The binder covered a patch of helices and loops on a transcriptional regulator from Burkholderiales, where small hydrophobic side chains lay among polar and charged ones. The binder was a 65-residue helical miniprotein.

Target sequence: MQAPANGPSSGGLPDLYAEPGHLIRRAHQTAVAVFYEVQGRQVTPVQYAILRALFEHPGIDQVTLAGLVDLDTSTAADIAVRLEQKGWIVRERLPRRQRSLFLTEDGRGVLLAMLQRADAMSRQLLQPLEADEQAELMRLLRKFLRWPSQTEAALRDNP

Starting binder: MTEEEMKRRIREELSSLEDDVYMMMNDVGMDRDNSPEARAAKKRIKAALRAVLRAIDAARREVDA

Computed backbone of the complex, before any changes:
């Protein structure tokens, strides 16, 4: 018989839309689709995140980079090798530091072109929401993810 | 569809596949089980995923040839 409606998952009905994991998966699918629509497919989303991190923090090491982009260190290193093979980053060994990571001229050029489209990408992704809802969503996402990470917070305090 | 258009679409699909492989590698690396058995399995799985990345590279070279 009809169950009473009570709260978001009312009436004992299975409701995937009430499950945060399902909603997050669908939101991620949308974000990736918007990324490729706006930016093309020359640079993948994770490569973009790495290039952006190095644009903002030149000279960081691979462990710091992995923390900034939420990758395990082995995976971040593998991607960095591939970006170096593309000619977009260099890895330098310095006497006082392990490997320091920098964008090349070509990598900087690729990233700057993408940054010119970054606002359009964000607007398209968040377009269904009103401006105050967009701000609240961003606030809640940062809170949920515990952003900034310890790595990001440390870099912001010591530029 | 022209040869140029076909090559462009294939390059795009290879880039999407490459990103999927990165995410699989990250899932393996983020797994919290660090027993000796799990670490050995992670190494084997990552080696297999690196082989897929090399195959993607080879496909790109064929498309660009």
């Amino acid at each position: 018989m009809q169950a009473p409606a009570n709260g978001p998952s009312s009436g004992g009905l299975p409701d995937l839309y009430a499950e945060p994991g399902h909603l997050i998966r669908r939101a991620h699918q949308t974000a990736v689709a918007v990324f490729y629509e706006v930016q093309g497919r020359q640079v993948t989303p994770v490569q973009y995140a790495i290039l952006r991190a190095l644009f903002e923090h030149p000279g960081i090491d691979q462990v710091t980079l992995a923390g900034l982009v939420d990758l395990d260190t082995s995976t971040a290193a593998d991607i960095a090798v591939r970006l170096e093979q593309k000619g977009w980053i260099v890895r330098e060994r310095l006497p006082r530091r392990q490997r320091s990571l920098f964008l090349t001229e070509d990598g900087r050029g690729v990233l700057l072109a993408m940054l010119q489209r970054a606002d359009a990408m964000s607007r398209q992704l968040l377009q269904p929401l009103e401006a105050d809802e967009q701000a609240e969503l961003m606030r809640l996402l940062r809170k949920f993810l515990r952003w900034p990470s310890q790595t990001e917070a440390a870099l912001r305090d010591n530029p | 569809m022209t040869e140029e258009e076909m090559k462009r679409r294939i390059r795009e699909e290879l880039s999407s596949l490459e990103d999927d492989v990165y995410m699989m590698m990250n899932d393996v690396g983020m797994d919290r089980d660090n027993s000796p058995e799990a670490r050995a399995a992670k190494k084997r799985i990552k080696a297999a995923l690196r082989a897929v990345l090399r195959a993607i590279d080879a496909a790109r070279r064929e498309v660009d040839a």

All structures and binding effects here were computed, not measured, and could be mistaken. Each round placed two replacements in the best design so far and was judged against it.

## Round 1: S15T and Y22L

Binder S15 hydrogen-bonded to the backbone of target R41, while Y22 lay against target V46, Q47, I79 and R82. Per the model, binding moved neither up nor down, and the starting design was kept. T15 preserved the hydrogen bond and L22 touched only I79, suggesting that the tyrosine's many contacts were worth little.

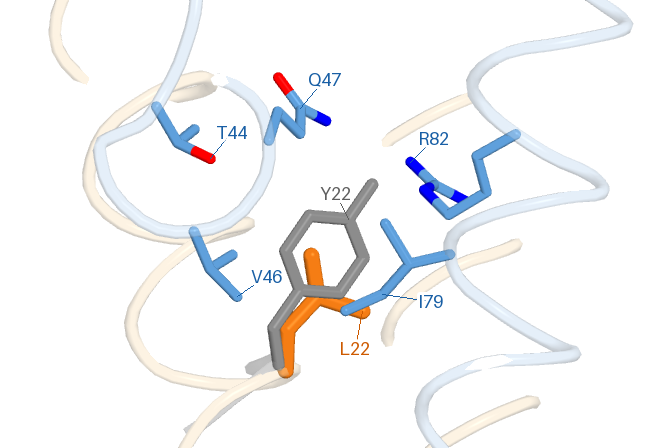
Y22L near target V46, Q47, I79 and R82, with the old side chain gray, the new one orange and target residues blue. Dashes in these pictures mark polar contacts in a single prediction; the text counts only contacts that most of the models share.

## Round 2: D19Y and Y22E

Binder D19 hydrogen-bonded to target T44 and the V46 backbone, one helical turn from Y22. The modelled binder may well have held the target far more avidly, and both replacements were carried forward. Y19 covered target V32, T44, P45 and V46, while E22 hydrogen-bonded to T44 and Q47. The pair probably suited the surface better, with a ring on the hydrophobic patch and a carboxylate by the polar groups.

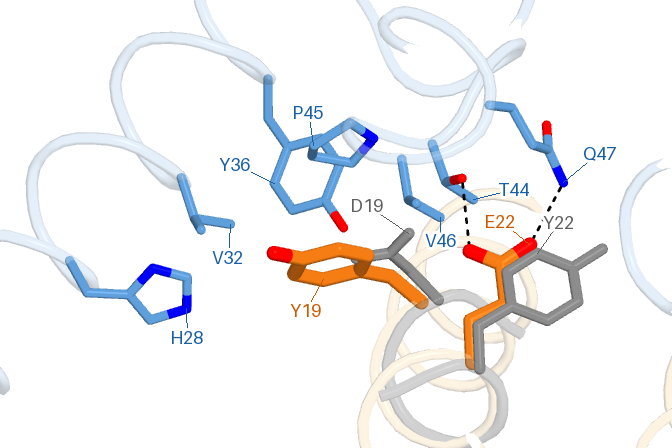
D19Y and Y22E near target V32, T44, P45, V46 and Q47.

## Round 3: S16G and G29A

Binder S16 hydrogen-bonded to target R41, and G29 grazed target D72. Predicted binding deteriorated sharply, and the pair was dropped. No reliable complex emerged. Glycine may have cost both a hydrogen bond and helix stability.

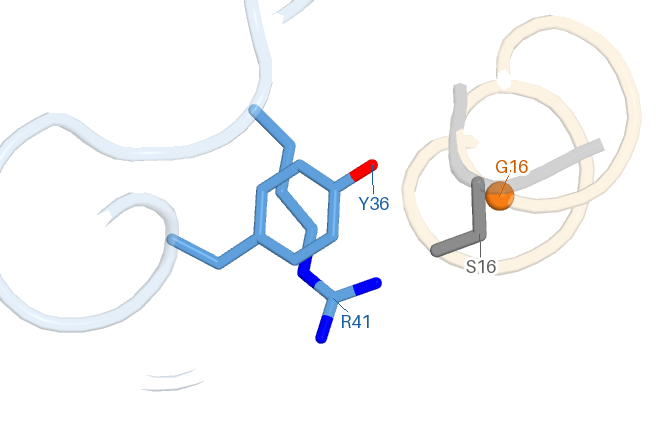
S16G, overlaid on the earlier pose, near target Y36 and R41.

## Round 4: M23E and D57H

Binder M23 rested on target V46, and D57, on the second helix, formed a salt bridge with target R82. The pair seemed highly unfavorable to modelled binding and was discarded. The binder's placement became uncertain, perhaps because a charge now faced valine or because histidine could not replace the acid.

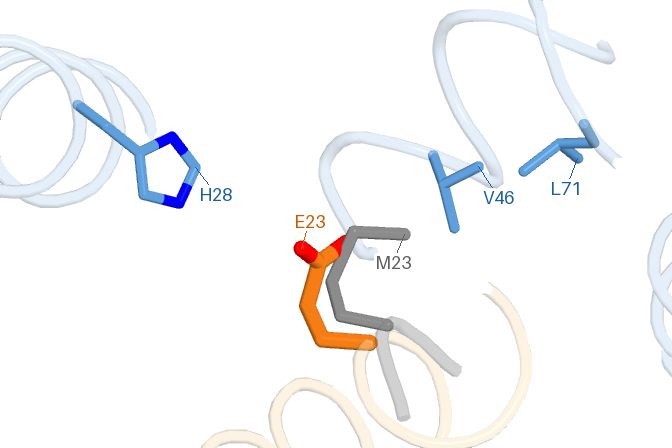
M23E, overlaid on the earlier pose, near target H28, V46 and L71.

## Round 5: G29A and M30P

Binder G29 skimmed target D72, while M30 lay against L71 and D72 in that target loop. Per the model, binding moved downward, so neither was kept. A29 met D72, but P30 made no lasting contact. Proline probably lacked the reach and may have distorted the helix end.

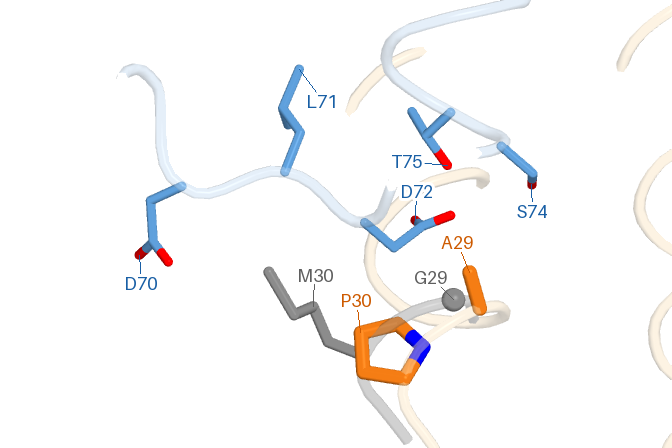
G29A and M30P near target D70, L71 and D72.

## Round 6: Y19W and L53E

Binder Y19 covered the hydrophobic patch, and L53 leaned on target R82. This variant was expected to bind far less avidly and was set aside. E53 touched R82 without a salt bridge. The binder shifted, W19 left target V46, and binder E12 and S15 lost target R41, perhaps because the larger ring fitted poorly.

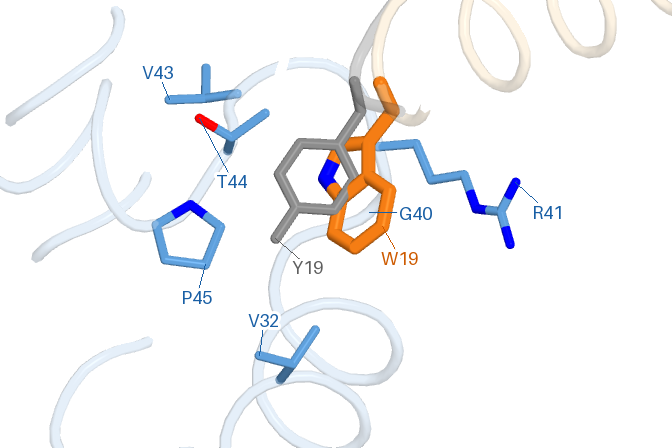
Y19W near target V32, R41, T44 and P45, with the old binder overlaid on the new pose.

## Round 7: N26E and M30R

Binder N26 hydrogen-bonded to the backbone of target D72 and, like M30, touched target L71. Predicted binding remained comparable, and the best design so far stood. The binder moved, bringing E26 to target T44, V46 and I79, while R30 only brushed the surface. A new salt bridge from binder D20 to target R41 may have offset lost contacts there.

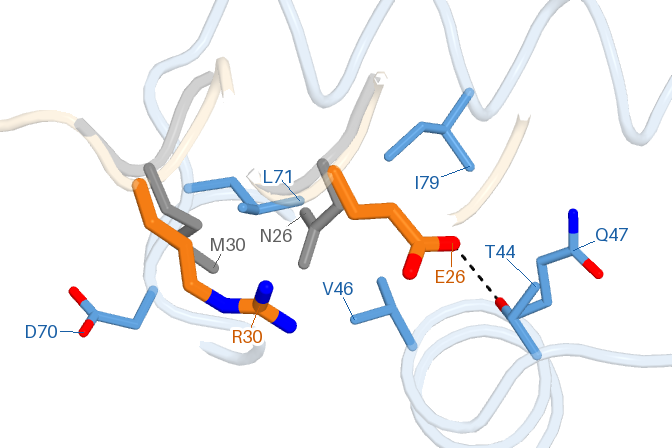
N26E and M30R near target T44, V46, L71 and I79, with the old binder overlaid on the new pose.

## Round 8: E18Q and D57E

Binder E18 and D57 both formed salt bridges with target R82, and E18 also hydrogen-bonded to target Q47. The replacements appeared very unfavorable to predicted binding and were dropped. No dependable pose was found. Neutralizing one acid and lengthening the other plausibly disrupted the pairing with R82.

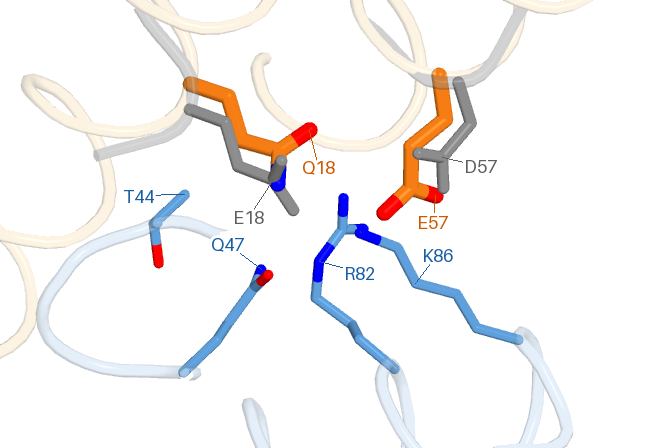
E18Q and D57E, overlaid on the earlier pose, near target Q47, R82 and K86.

## Round 9: Y19F and L53G

Binder Y19 sat over target V32, T44, P45 and V46, and L53 against target R82. Per the model, binding fell steeply, and neither was retained. The complex could not be placed with confidence. Glycine may have loosened the second helix, though the missing tyrosine hydroxyl could also have mattered.

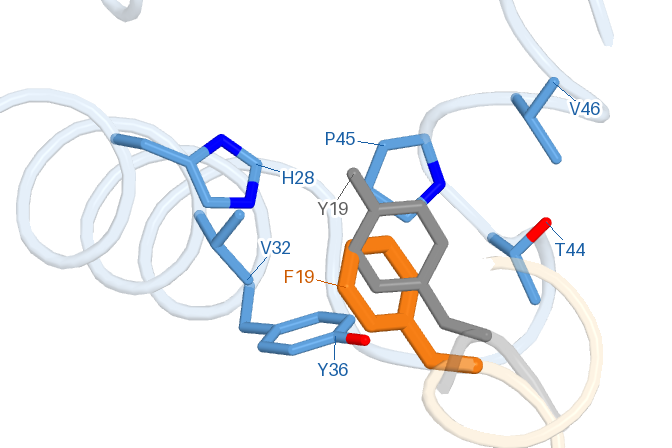
Y19F, overlaid on the earlier pose, near target H28, V32, P45 and V46.

## Round 10: E12D and M25I

Binder E12 touched target R41 and made a backbone hydrogen bond to it. M25 made one to target T75 and lay against D78. The computed binder may well have bound far less avidly, so it was abandoned. D12 still touched R41, but both hydrogen bonds disappeared and I25 hardly reached the target. Branched isoleucine probably lacked methionine's flexible reach.

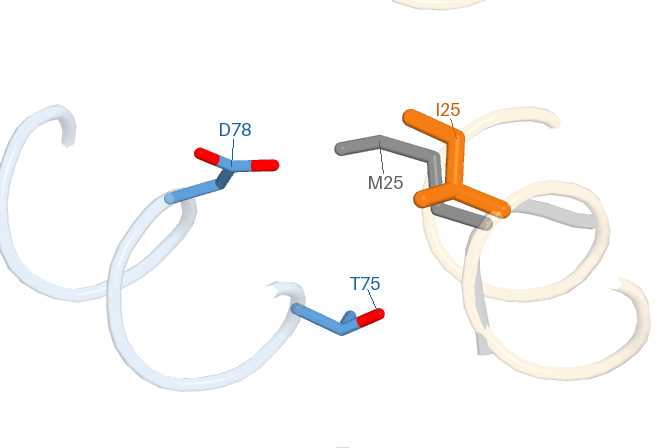
M25I near target T75 and D78.

## Round 11: E18Q and M25K

Binder E18 engaged target T44, Q47 and R82, while M25 met target T75 and D78. Modelled binding deteriorated greatly, and the pair was dropped. No trustworthy pose remained. A second large loss involving E18Q suggested that this charge mattered, although it was never removed alone.

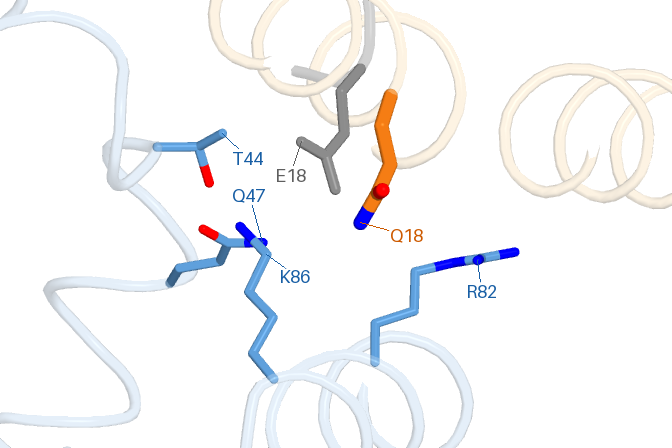
E18Q near target T44, Q47, R82 and K86.

## Round 12: E12D and M30K

Binder E12 lay against target R41, and M30 against target L71 and D72. The pair seemed favorable to predicted binding, and both were carried forward. D12 kept the R41 contacts, while K30 kept methionine's and added a salt bridge to target D70. Lysine likely suited this acidic loop, its hydrocarbon stem still covering L71. The result also pointed toward M25I as the trouble in round 10.

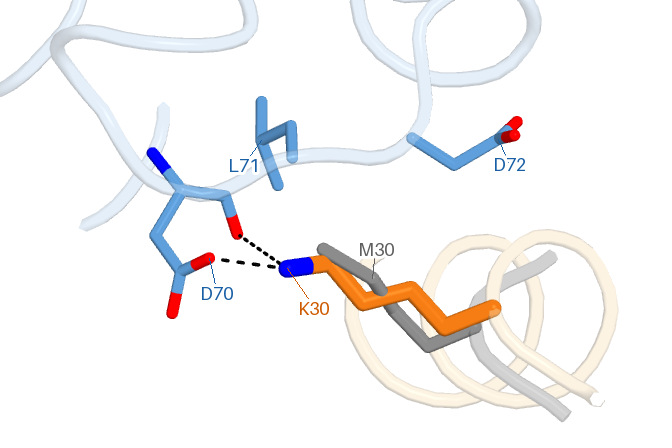
M30K near target D70, L71 and D72.

## Round 13: Y19T and K30W

Binder Y19 now also hydrogen-bonded to target H28, and K30 paired with target D70. Per the model, binding moved far downward, and both old residues stayed. T19 hydrogen-bonded to target Y36 but left the hydrophobic patch, while W30 lost D70. Either loss could have explained the decline.

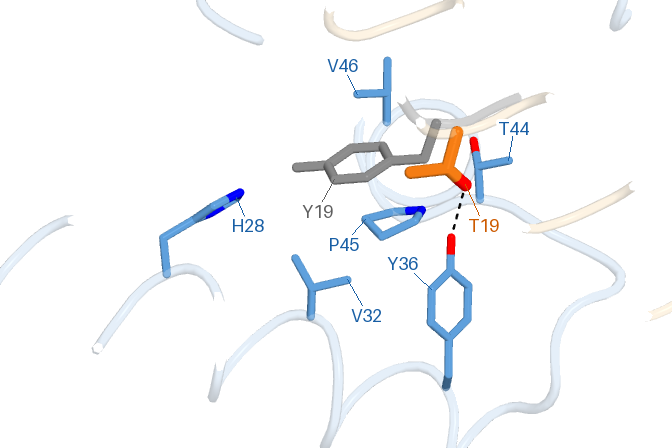
Y19T near target H28, V32, Y36, P45 and V46.

## Round 14: D27A and L53F

Binder D27 had no stable target contact, and L53 rested on target R82. The variant was predicted to bind more avidly and became the best design so far. A27 made no lasting contact either, and F53 still met R82, so the contacts did not explain the gain. Aromatic rings can stack on arginine and alanine favors helices, so either might have helped.

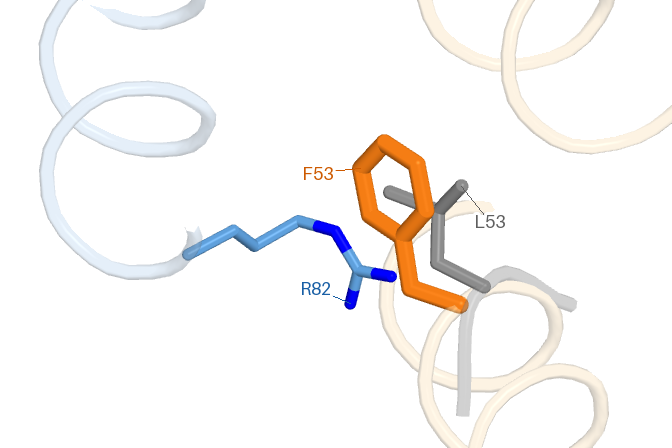
L53F beside target R82.

## Round 15: M25N and K30H

Binder M25 lay on target T75 and D78, and K30 on the acidic loop. Predicted binding deteriorated markedly, and neither was adopted. N25 gained a hydrogen bond to D78, but H30 lost the bridge to target D70. The new bond apparently could not repay the lost charge pair and methionine packing.

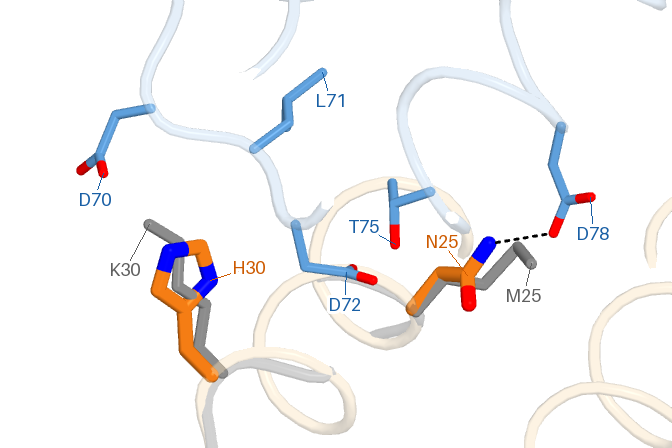
M25N and K30H near target D70, D72, T75 and D78.

## Round 16: S16D and M23L

Binder S16 hydrogen-bonded to target R41, and M23 grazed target V46. The pair seemed inconsequential for modelled binding and was not kept. D16 formed a salt bridge with R41, while L23 remained peripheral. Trading one polar link for another at a probably exposed edge may have gained little.

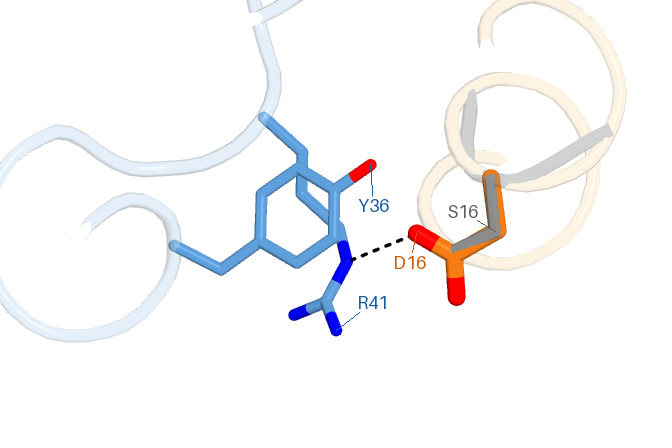
S16D near target Y36 and R41.

## Round 17: E18H and E22D

Binder E18 and E22 both hydrogen-bonded to target Q47, with E18 also bridging to target R82 and E22 bonding to T44. Per the model, binding dropped a long way, and the glutamates stayed. H18 scarcely met R82, while D22 paired with it but lost T44 and Q47. Aspartate was probably too short to maintain that network.

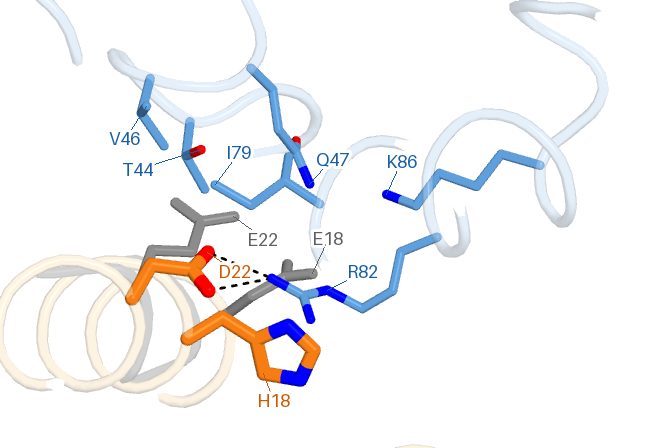
E18H and E22D near target T44, Q47, I79 and R82.

## Round 18: E18L and E22R

The same two binder glutamates held target T44, Q47 and R82. With these replacements, the binder was expected to bind far less avidly, and they were discarded. No credible pose formed, plausibly because both acids were gone and a positive charge had arrived near R82.

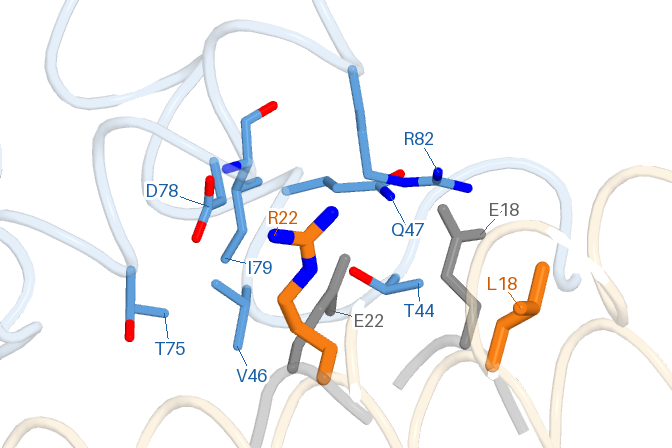
E18L and E22R, overlaid on the earlier pose, near target T44, Q47 and R82.

## The resulting design

The best design overall came from round 14 and carried E12D, D19Y, Y22E, D27A, M30K and L53F. It was predicted to bind far better than the start, with a confidently modelled interface.

Final binder: MTEEEMKRRIRDELSSLEYDVEMMMNAVGKDRDNSPEARAAKKRIKAALRAVFRAIDAARREVDA

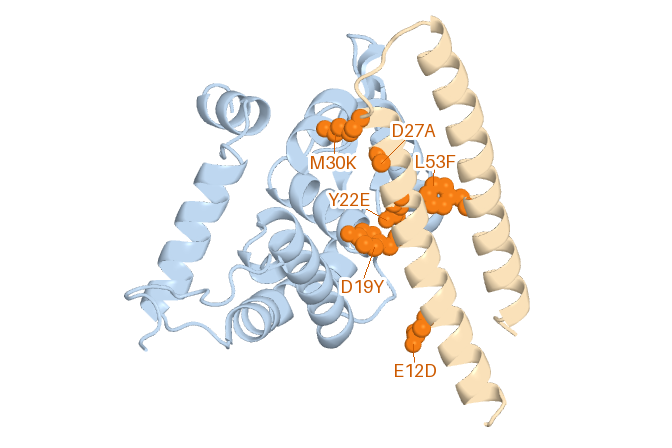
The final complex, with the target pale blue, the binder pale orange and side chains differing from the start as orange spheres.

## What the target wanted

The predictions favored binder tyrosine at 19, covering target V32, P45 and V46 and bonding to H28, together with glutamates at 18 and 22 for target T44, Q47 and R82. Binder D57 and F53 also met R82. Toward the target's acidic side, they favored flexible methionine at 25 and lysine at 30, while the unvaried binder K46 and R50 paired with target D72 and D78. Binder positions 12, 15 and 16 held target R41 and tolerated some small polar replacements.

Because replacements came in pairs, individual contributions remained uncertain. The predictions argued against removing the charge at binder 18, replacing Y19, M25 or D57, losing the bridge to target D70, or introducing glycine or proline into the helices.